# Tuning a minibinder against an ABM domain-containing protein

The target is an ABM domain-containing protein with this sequence: MTDEHPQIVTIFRSRLRPDAEANGYSAMADRMEERARTMPGFREIKTYTAADGERVSIVVFDNRTDHDRWRADPEHRRAQQLGRTDFYSEYSVTVCEQVRHHGFRHVPEPVSAPAPVNDGPDTARDEA

The starting minibinder has this sequence: SETPEEIERLSDEILDLMTKNGLKAEYFPFMGMLHKIPGLTLKQGIEILKEYIEIKKKAEKEAQ

Folding the sequences together gives this model.
Amino acid sequence: MTDEHPQIVTIFRSRLRPDAEANGYSAMADRMEERARTMPGFREIKTYTAADGERVSIVVFDNRTDHDRWRADPEHRRAQQLGRTDFYSEYSVTVCEQVRHHGFRHVPEPVSAPAPVNDGPDTARDEA
Amino acid sequence: SETPEEIERLSDEILDLMTKNGLKAEYFPFMGMLHKIPGLTLKQGIEILKEYIEIKKKAEKEAQ
Repeated sequence: MTDEHPQIVTIFRSRLRPDAEANGYSAMADRMEERARTMPGFREIKTYTAADGERVSIVVFDNRTDHDRWRADPEHRRAQQLGRTDFYSEYSVTVCEQVRHHGFRHVPEPVSAPAPVNDGPDTARDEA
Repeated sequence: SETPEEIERLSDEILDLMTKNGLKAEYFPFMGMLHKIPGLTLKQGIEILKEYIEIKKKAEKEAQ
């Protein structure tokens, strides 16, 4: 049986316009993340950029009510409006109720001589 | 304090004013700065913005 008040996971996929940075995209994104972190029920936000330039943000709130409050936030709504005109060439939003969540983290034994990062291709993040 | 509806309306006004004066990209930094000043309303923020724009226009004219 799932939780009566499931966490809400939002997946925001986007590609930036060529002039997004000139239009203030980074400042907007920083402001929105700062504001989201102050909202009741905020759990996490993580943003990924794929090699082909697609961006994915995953935002998690404790429940539907707290998610809806963030969705209705006037500054967040302003950023969404400007997203269509100033920041994104395309995007999609998927809002999901979390049915199940599991995690794993390997905690390795300390190596005797930690090397400088060689910038290998596998700097993977935690599994979903 | 300002209601969500007032915030949206005043934010539109700020954005319009900044856009007309070539400052659109500074909108989110400006809004963030206003938020950090305790007790400052967006209505007061508009007055600050108008004064800044006037000073900037005067300085540009005097530099010609």

Every structure and outcome described here comes from computational prediction, and none has been measured.

## Step 1: Aspartate 12 to threonine

Is predicted binding impaired by mutating the binder's aspartate 12 to threonine? Not at all; it is enhanced, and this variant becomes the working design.

Asp12, in the binder's first helix, forms a salt bridge with the target's Arg78. Threonine replaces that with a hydrogen bond, and the neighboring binder residue, Ser11, gains its own hydrogen bond to the same arginine. Removing the charge may let Arg78 settle more comfortably against the helix.

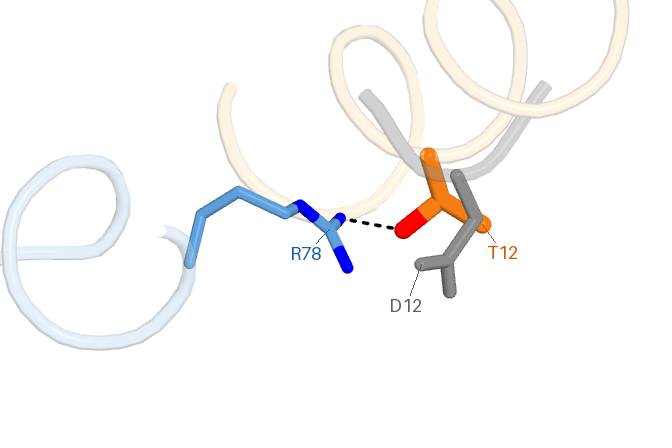
Aspartate 12 to threonine, with the old side chain in gray, the new one in orange and the target's Arg78 in blue. Here and below, any dashes link polar atoms that lie close in one sampled model; the text follows the consensus of the predictions, so the two can differ.

## Step 2: Threonine 12 to alanine

Is the threonine 12 to alanine variant better, worse or tied? It is predicted to tie, so the working design keeps Thr12.

Alanine has no hydroxyl to offer the target's Arg78 and only grazes it. Since losing the hydrogen bond costs so little, the previous gain probably owes more to removing aspartate than to adding threonine.

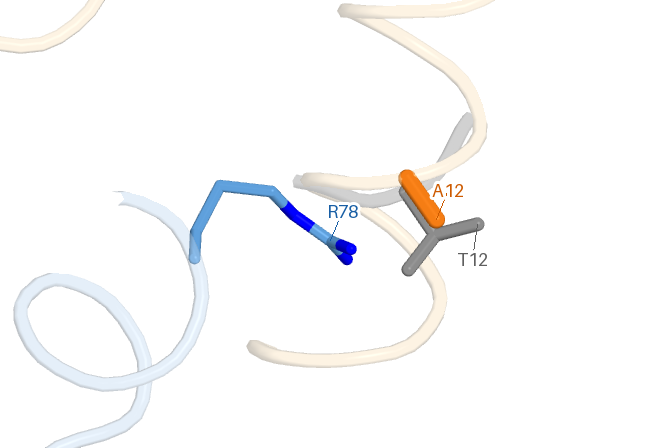
Threonine 12 to alanine, beside the target's Arg78.

## Step 3: Phenylalanine 28 to tyrosine

Does mutating phenylalanine 28 to tyrosine raise, lower or preserve predicted binding? It lowers it, and Phe28 stays.

From the binder's second helix, Phe28 nestles among the target's Met28, Arg31, Met32, Ala79, Leu82 and Phe87. Tyrosine keeps most of these neighbors, trades Met32 for Ala27 and hydrogen bonds to the backbone of Ala79. In such a greasy pocket, that bond may not repay the cost of taking a hydroxyl out of water.

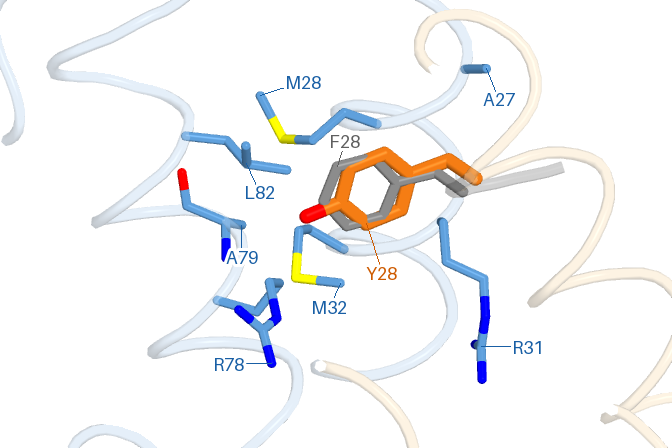
Phenylalanine 28 to tyrosine, among the target's Ala27, Met28, Arg31, Met32, Arg78, Ala79 and Leu82.

## Step 4: Serine 11 to arginine

With serine 11 mutated to arginine, does modelled binding drop? Yes, it drops steeply, and the mutation is discarded.

Serine's hydrogen bond to the target's Arg78 gives way to a salt bridge with Glu75, but the new positive charge also lands near the target's Arg35. The binder's Ile7 loses touch with target Pro74, and its Glu8 loses its bonds to target Arg77 and Arg78. A new salt bridge from binder Lys36 to target Glu34 apparently cannot make up for an unsettled first helix.

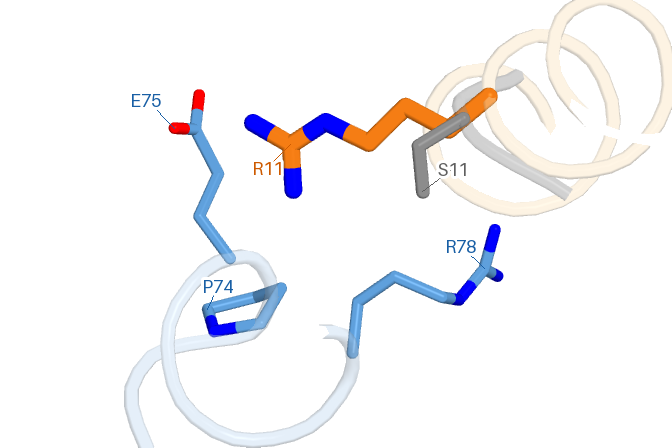
Serine 11 to arginine, near the target's Pro74, Glu75 and Arg78.

## Step 5: Tyrosine 27 to glutamate

True or false: the tyrosine 27 to glutamate variant would outperform the working design? False; it is predicted to fall far short, so Tyr27 remains.

This second-helix tyrosine lies against the target's Arg78. Glutamate might seem a natural partner for arginine, yet the variant has no reliably predicted position on the target. The ring's broad surface probably matters more here than an opposite charge.

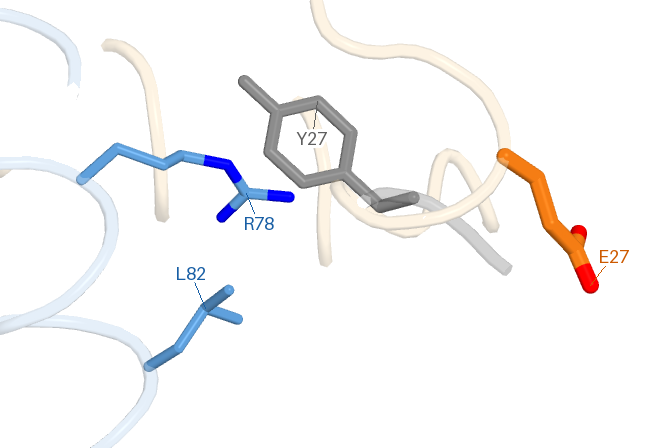
Tyrosine 27 to glutamate, with the target's Arg78 and Leu82.

## Step 6: Serine 11 to tryptophan

Is computed binding impaired by mutating serine 11 to tryptophan? Yes, severely, and Ser11 is retained.

A small side chain that hydrogen bonds to the target's Arg78 becomes the largest one available, and the binder's placement turns uncertain. There are no trustworthy new contacts to inspect, but together with the arginine result, this suggests that position 11 has little spare room.

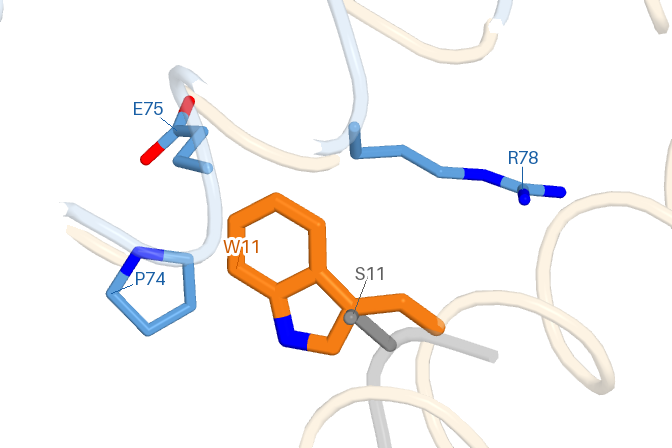
Serine 11 to tryptophan, near the target's Pro74, Glu75 and Arg78.

## Step 7: Phenylalanine 28 to leucine

Better, worse or a tie: where does phenylalanine 28 to leucine land? Far worse in the prediction, leaving the working design unchanged.

Leucine is hydrophobic too, but it is smaller and lacks the flat ring that fills the pocket around the target's Met28, Met32 and Phe87. No dependable binding arrangement emerges. With tyrosine also falling short, the pocket seems to want both an aromatic shape and a nonpolar tip.

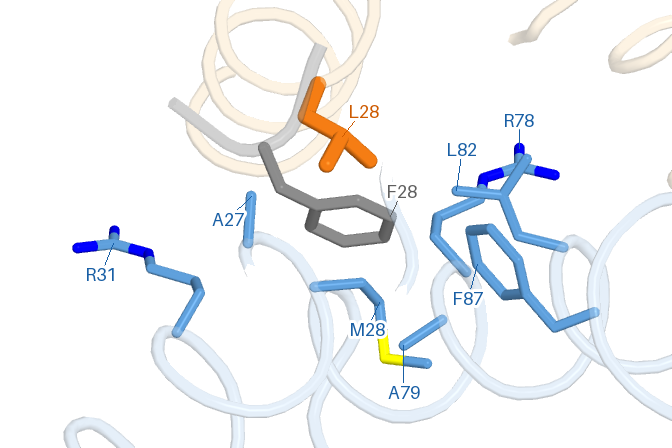
Phenylalanine 28 to leucine, among the target's Ala27, Met28, Arg31, Arg78, Ala79, Leu82 and Phe87.

## Step 8: Glutamate 8 to tyrosine

Is mutating glutamate 8 to tyrosine expected to raise, lower or preserve binding? To raise it, and Tyr8 joins the working design.

In the first helix, Glu8 makes a salt bridge with the target's Arg77 and a backbone hydrogen bond to Arg78. Tyrosine gives up the salt bridge but keeps the backbone bond, adds a further hydrogen bond to Arg78, and rests against Pro74, Arg77 and Arg78. Proline rings and arginine side chains both make good surfaces for an aromatic ring, and that packing plausibly outweighs the lost charge pair.

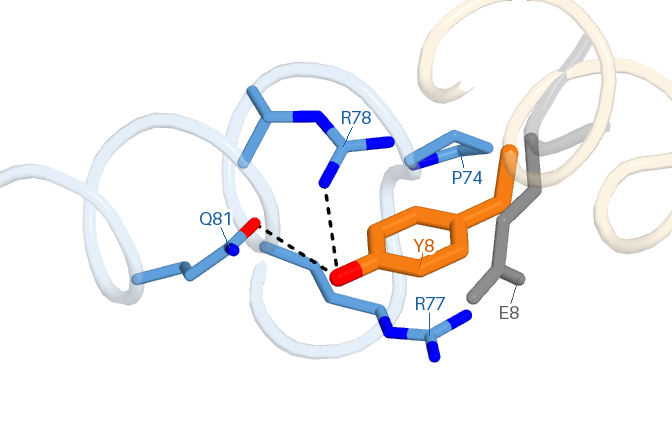
Glutamate 8 to tyrosine, with the target's Pro74, Arg77, Arg78 and Gln81.

## Step 9: Alanine 25 to proline

Does predicted binding drop in the alanine 25 to proline variant? Yes, by a wide margin, so alanine stays.

Ala25, in the second helix, touches the target's Asn23. Proline meets the target's Ala22 instead, and the whole binder docks differently. Proline restricts the backbone and lacks the amide hydrogen used in helical bonding, so a local distortion may be behind the shift.

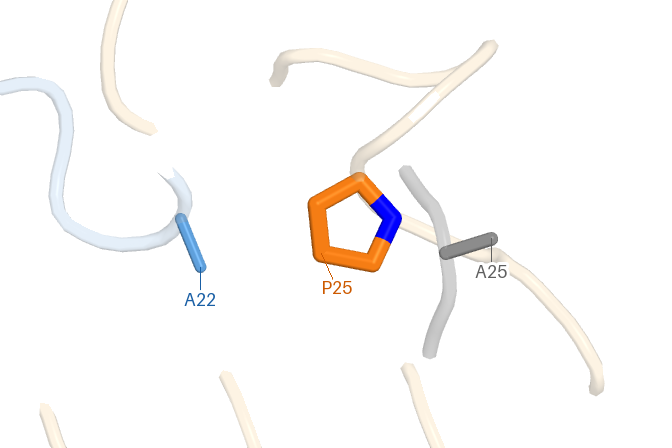
Alanine 25 to proline near the target's Ala22, with the old binder laid onto the new pose.

## Step 10: Threonine 12 to alanine, alongside Tyr8

Now that the binder carries Tyr8, is threonine 12 to alanine better, worse or tied? The prediction is again a tie, and the working design keeps threonine.

Alanine once more gives up the hydrogen bond to the target's Arg78. That arginine also loses its extra hydrogen bond from binder Tyr8 and its packing with binder Leu15 and Phe28, while binder Tyr27 picks up the target's Leu82. The contacts alone do not explain why these changes even out.

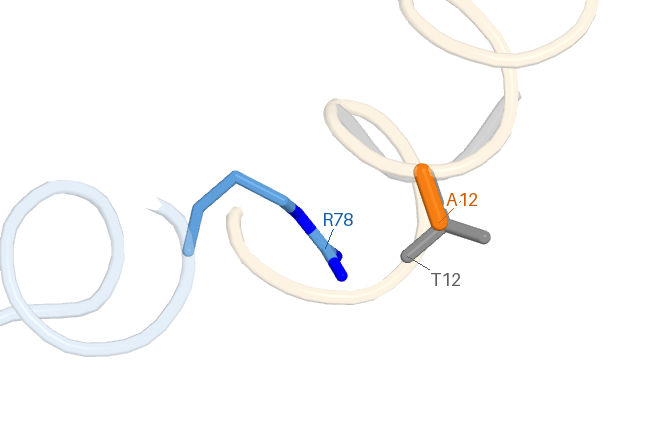
Threonine 12 to alanine, next to the target's Arg78.

## Step 11: Mutations at positions 12, 24 and 35

Is modelled binding impaired by combining threonine 12 to alanine, lysine 24 to arginine and histidine 35 to methionine? No, it is enhanced, and all three mutations enter the working design.

Ala12 only brushes the target's Arg78, which again loses its packing with binder Leu15 and Phe28, as binder Tyr27 gains target Leu82. In the second helix, Arg24 preserves lysine's salt bridge with the target's Asp86. Met35 leans on the target's Glu75, whereas histidine lay against Arg31.

Alanine alone ties, which points toward the other mutations or the combination. Arginine offers more ways to hydrogen bond to a carboxylate, and methionine is flexible enough to mold to a surface, but neither is tested separately.

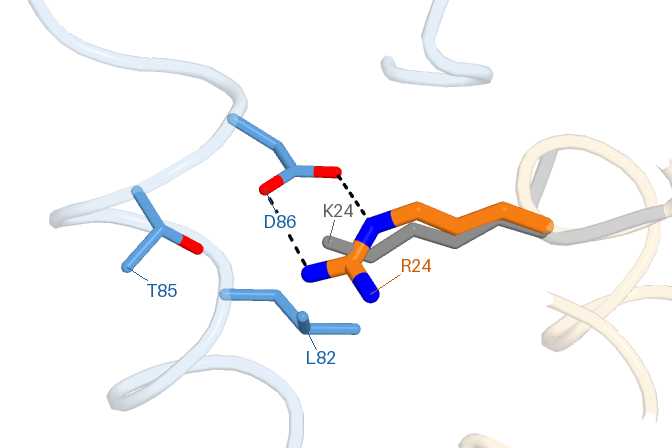
Lysine 24 to arginine, with the target's Leu82, Thr85 and Asp86.

## Step 12: Serine 11 to tyrosine

Which describes serine 11 to tyrosine: better, worse or a tie? Much worse, by the prediction, so Ser11 is kept.

Tyrosine trades the hydrogen bond to the target's Arg78 for packing against Pro74 and Glu75. Binder Met35 gains contact with target Arg31, but binder Pro4 leaves target Pro74, and the working design's salt bridge from Lys36 to target Glu34 breaks. Arginine, tryptophan and tyrosine all fare badly here, which fits a cramped site, a valuable serine hydrogen bond, or both.

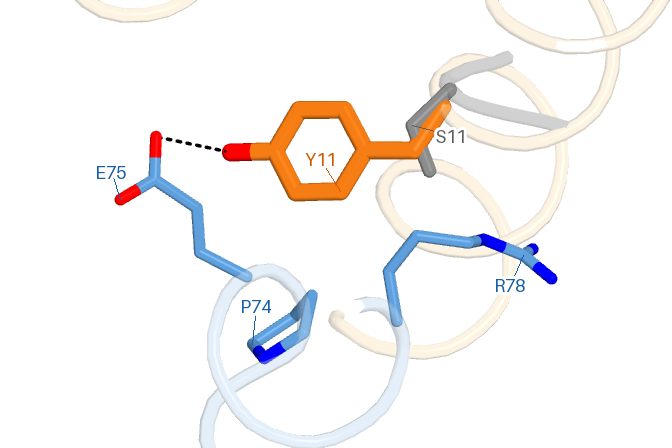
Serine 11 to tyrosine, near the target's Pro74, Glu75 and Arg78.

## Step 13: Glutamate 5 to alanine

Does mutating glutamate 5 to alanine raise, lower or preserve computed binding? It lowers it sharply, and Glu5 remains.

Early in the first helix, Glu5 forms a salt bridge with the target's Arg77, while alanine makes no lasting contact with the target. Glu5 seems to have taken over the pairing that the binder's Glu8 originally supplied, which may be why its removal is so costly.

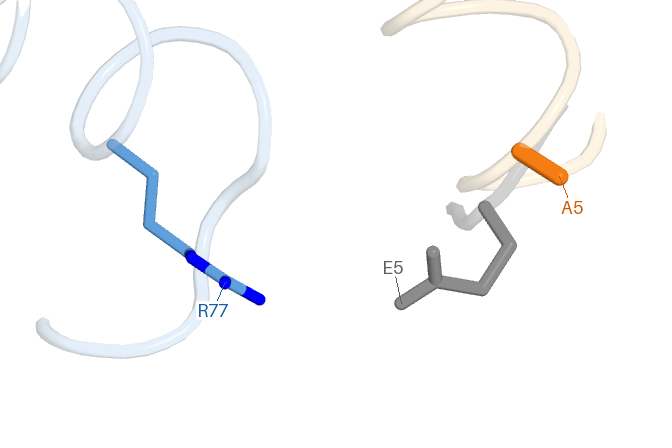
Glutamate 5 to alanine, beside the target's Arg77.

## Step 14: Tyrosine 8 to valine

When tyrosine 8 is mutated to valine, is binding expected to drop? Yes, it is, and the working design holds on to Tyr8.

Valine still touches the target's Pro74 and keeps the backbone hydrogen bond to Arg78, but loses tyrosine's other contacts with Arg77 and Arg78. The binder's Pro4, Glu5 and Tyr27 also part from the target's Pro74, Arg77 and Leu82, respectively, though binder Met31 gains target Glu75. A short, branched side chain probably cannot cover the surface that the ring spans.

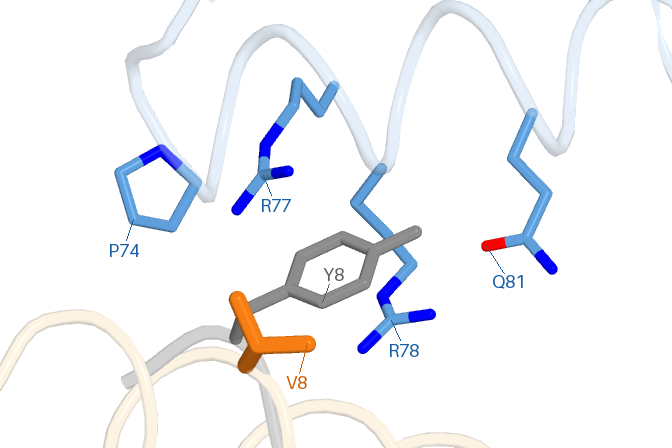
Tyrosine 8 to valine, with the target's Pro74, Arg77, Arg78 and Gln81.

## Step 15: Leucine 15 to glutamine

True or false: mutating leucine 15 to glutamine would improve on the working design? False; the variant is predicted to underperform badly and is set aside.

Both side chains reach from the first helix to the target's Leu82. The variant even adds a hydrogen bond from binder Tyr8 to target Gln81 and contact between binder Arg24 and target Asn23, so the contacts do not account for the loss. One possibility is that a polar amide is costly to bury against a leucine.

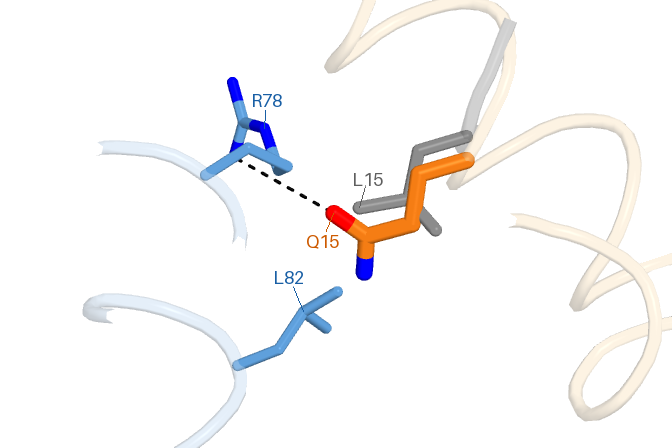
Leucine 15 to glutamine, with the target's Arg78 and Leu82.

## Step 16: Mutations at positions 7, 24 and 32

Is predicted binding impaired by isoleucine 7 to alanine, arginine 24 to phenylalanine and glycine 32 to serine together? Yes, heavily, and none is carried forward.

The binder sits differently on the target. Ala7 loses isoleucine's contact with the target's Pro74. Phe24 cannot form the salt bridge to Asp86 and lies instead against the target's Met28, Met32, Glu75 and Arg78, while binder residue 32 goes from skimming target Arg31 to skimming Asn23. The new ring may compete for the pocket used by the binder's Phe28, but the blame cannot be pinned on one mutation.

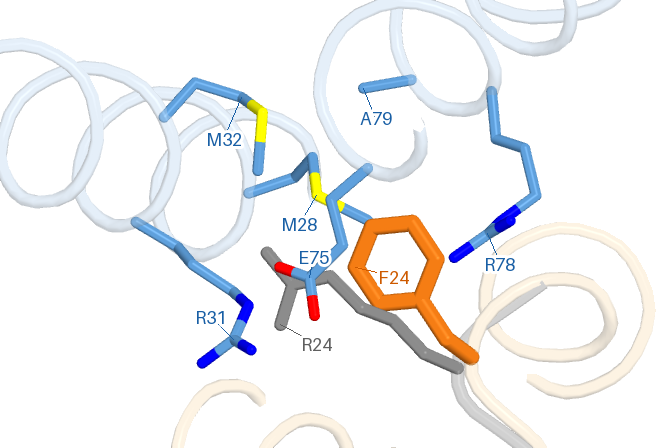
Arginine 24 to phenylalanine among the target's Met28, Arg31, Met32, Glu75, Arg78 and Ala79, with the old binder laid onto the new pose.

## Step 17: Mutations at positions 15, 28 and 36

Is a variant with leucine 15 to methionine, phenylalanine 28 to tyrosine and lysine 36 to glutamine better, worse or tied? It is computed to be far worse, so the working design stands.

Met15 keeps the contact with the target's Leu82. Tyr28 again gains the target's Ala27 and bonds to the backbone of Ala79, this time losing both Arg31 and Met32. Gln36 gives up the salt bridge to target Glu34 and finds no stable partner. Tyrosine is unfavorable on its own in step 3 and probably contributes, but each mutation's share is unknown.

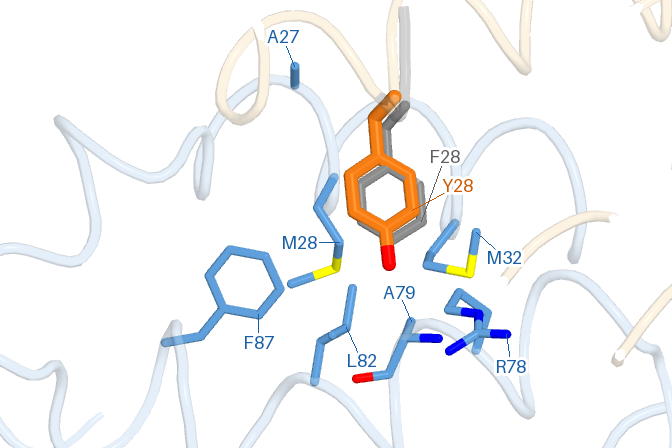
Phenylalanine 28 to tyrosine, among the target's Ala27, Met28, Met32, Arg78, Ala79, Leu82 and Phe87.

## What this target wants from a binder

The best design overall comes from step 11: SETPEEIYRLSAEILDLMTKNGLRAEYFPFMGMLMKIPGLTLKQGIEILKEYIEIKKKAEKEAQ

It carries glutamate 8 to tyrosine, aspartate 12 to alanine, lysine 24 to arginine and histidine 35 to methionine. It is predicted to bind far better than the starting design, with a confidently modelled interface.

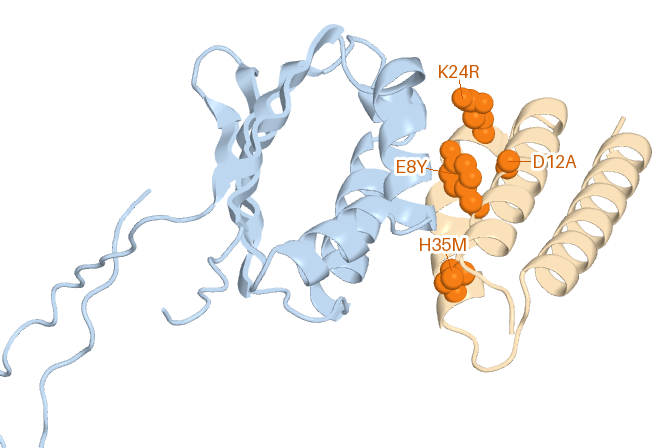
The final complex, with the target in pale blue, the binder in pale orange and the side chains that differ from the start as orange spheres.

On the binder's second helix, the predictions favor phenylalanine at position 28, filling the target pocket formed by Met28, Arg31, Met32, Ala79, Leu82 and Phe87. Beside it, they favor Tyr27 against the target's Arg78 and Leu82, with nonpolar Leu15 from the first helix also covering Leu82. The best design pairs its positive Arg24 and Lys36 with target Asp86 and Glu34, and sets Met35 against target Glu75, although these positions are only ever changed in combinations.

Along the first helix, the predictions favor a close fit to the target's Pro74, Arg77 and Arg78: a negative charge at position 5, a tyrosine ring at 8 and a small hydrogen-bonding serine at 11, with Pro4 and Ile7 adding packing. Position 12 does about equally well with threonine or alanine, both small and neutral.

They disfavor bulk at binder position 11, proline at 25, glutamine at 15, glutamate at 27, trimming position 5 to alanine or 8 to valine, and even conservative replacements for Phe28. A new salt bridge or hydrogen bond is no guarantee of better predicted binding, especially when it disturbs the packing around it.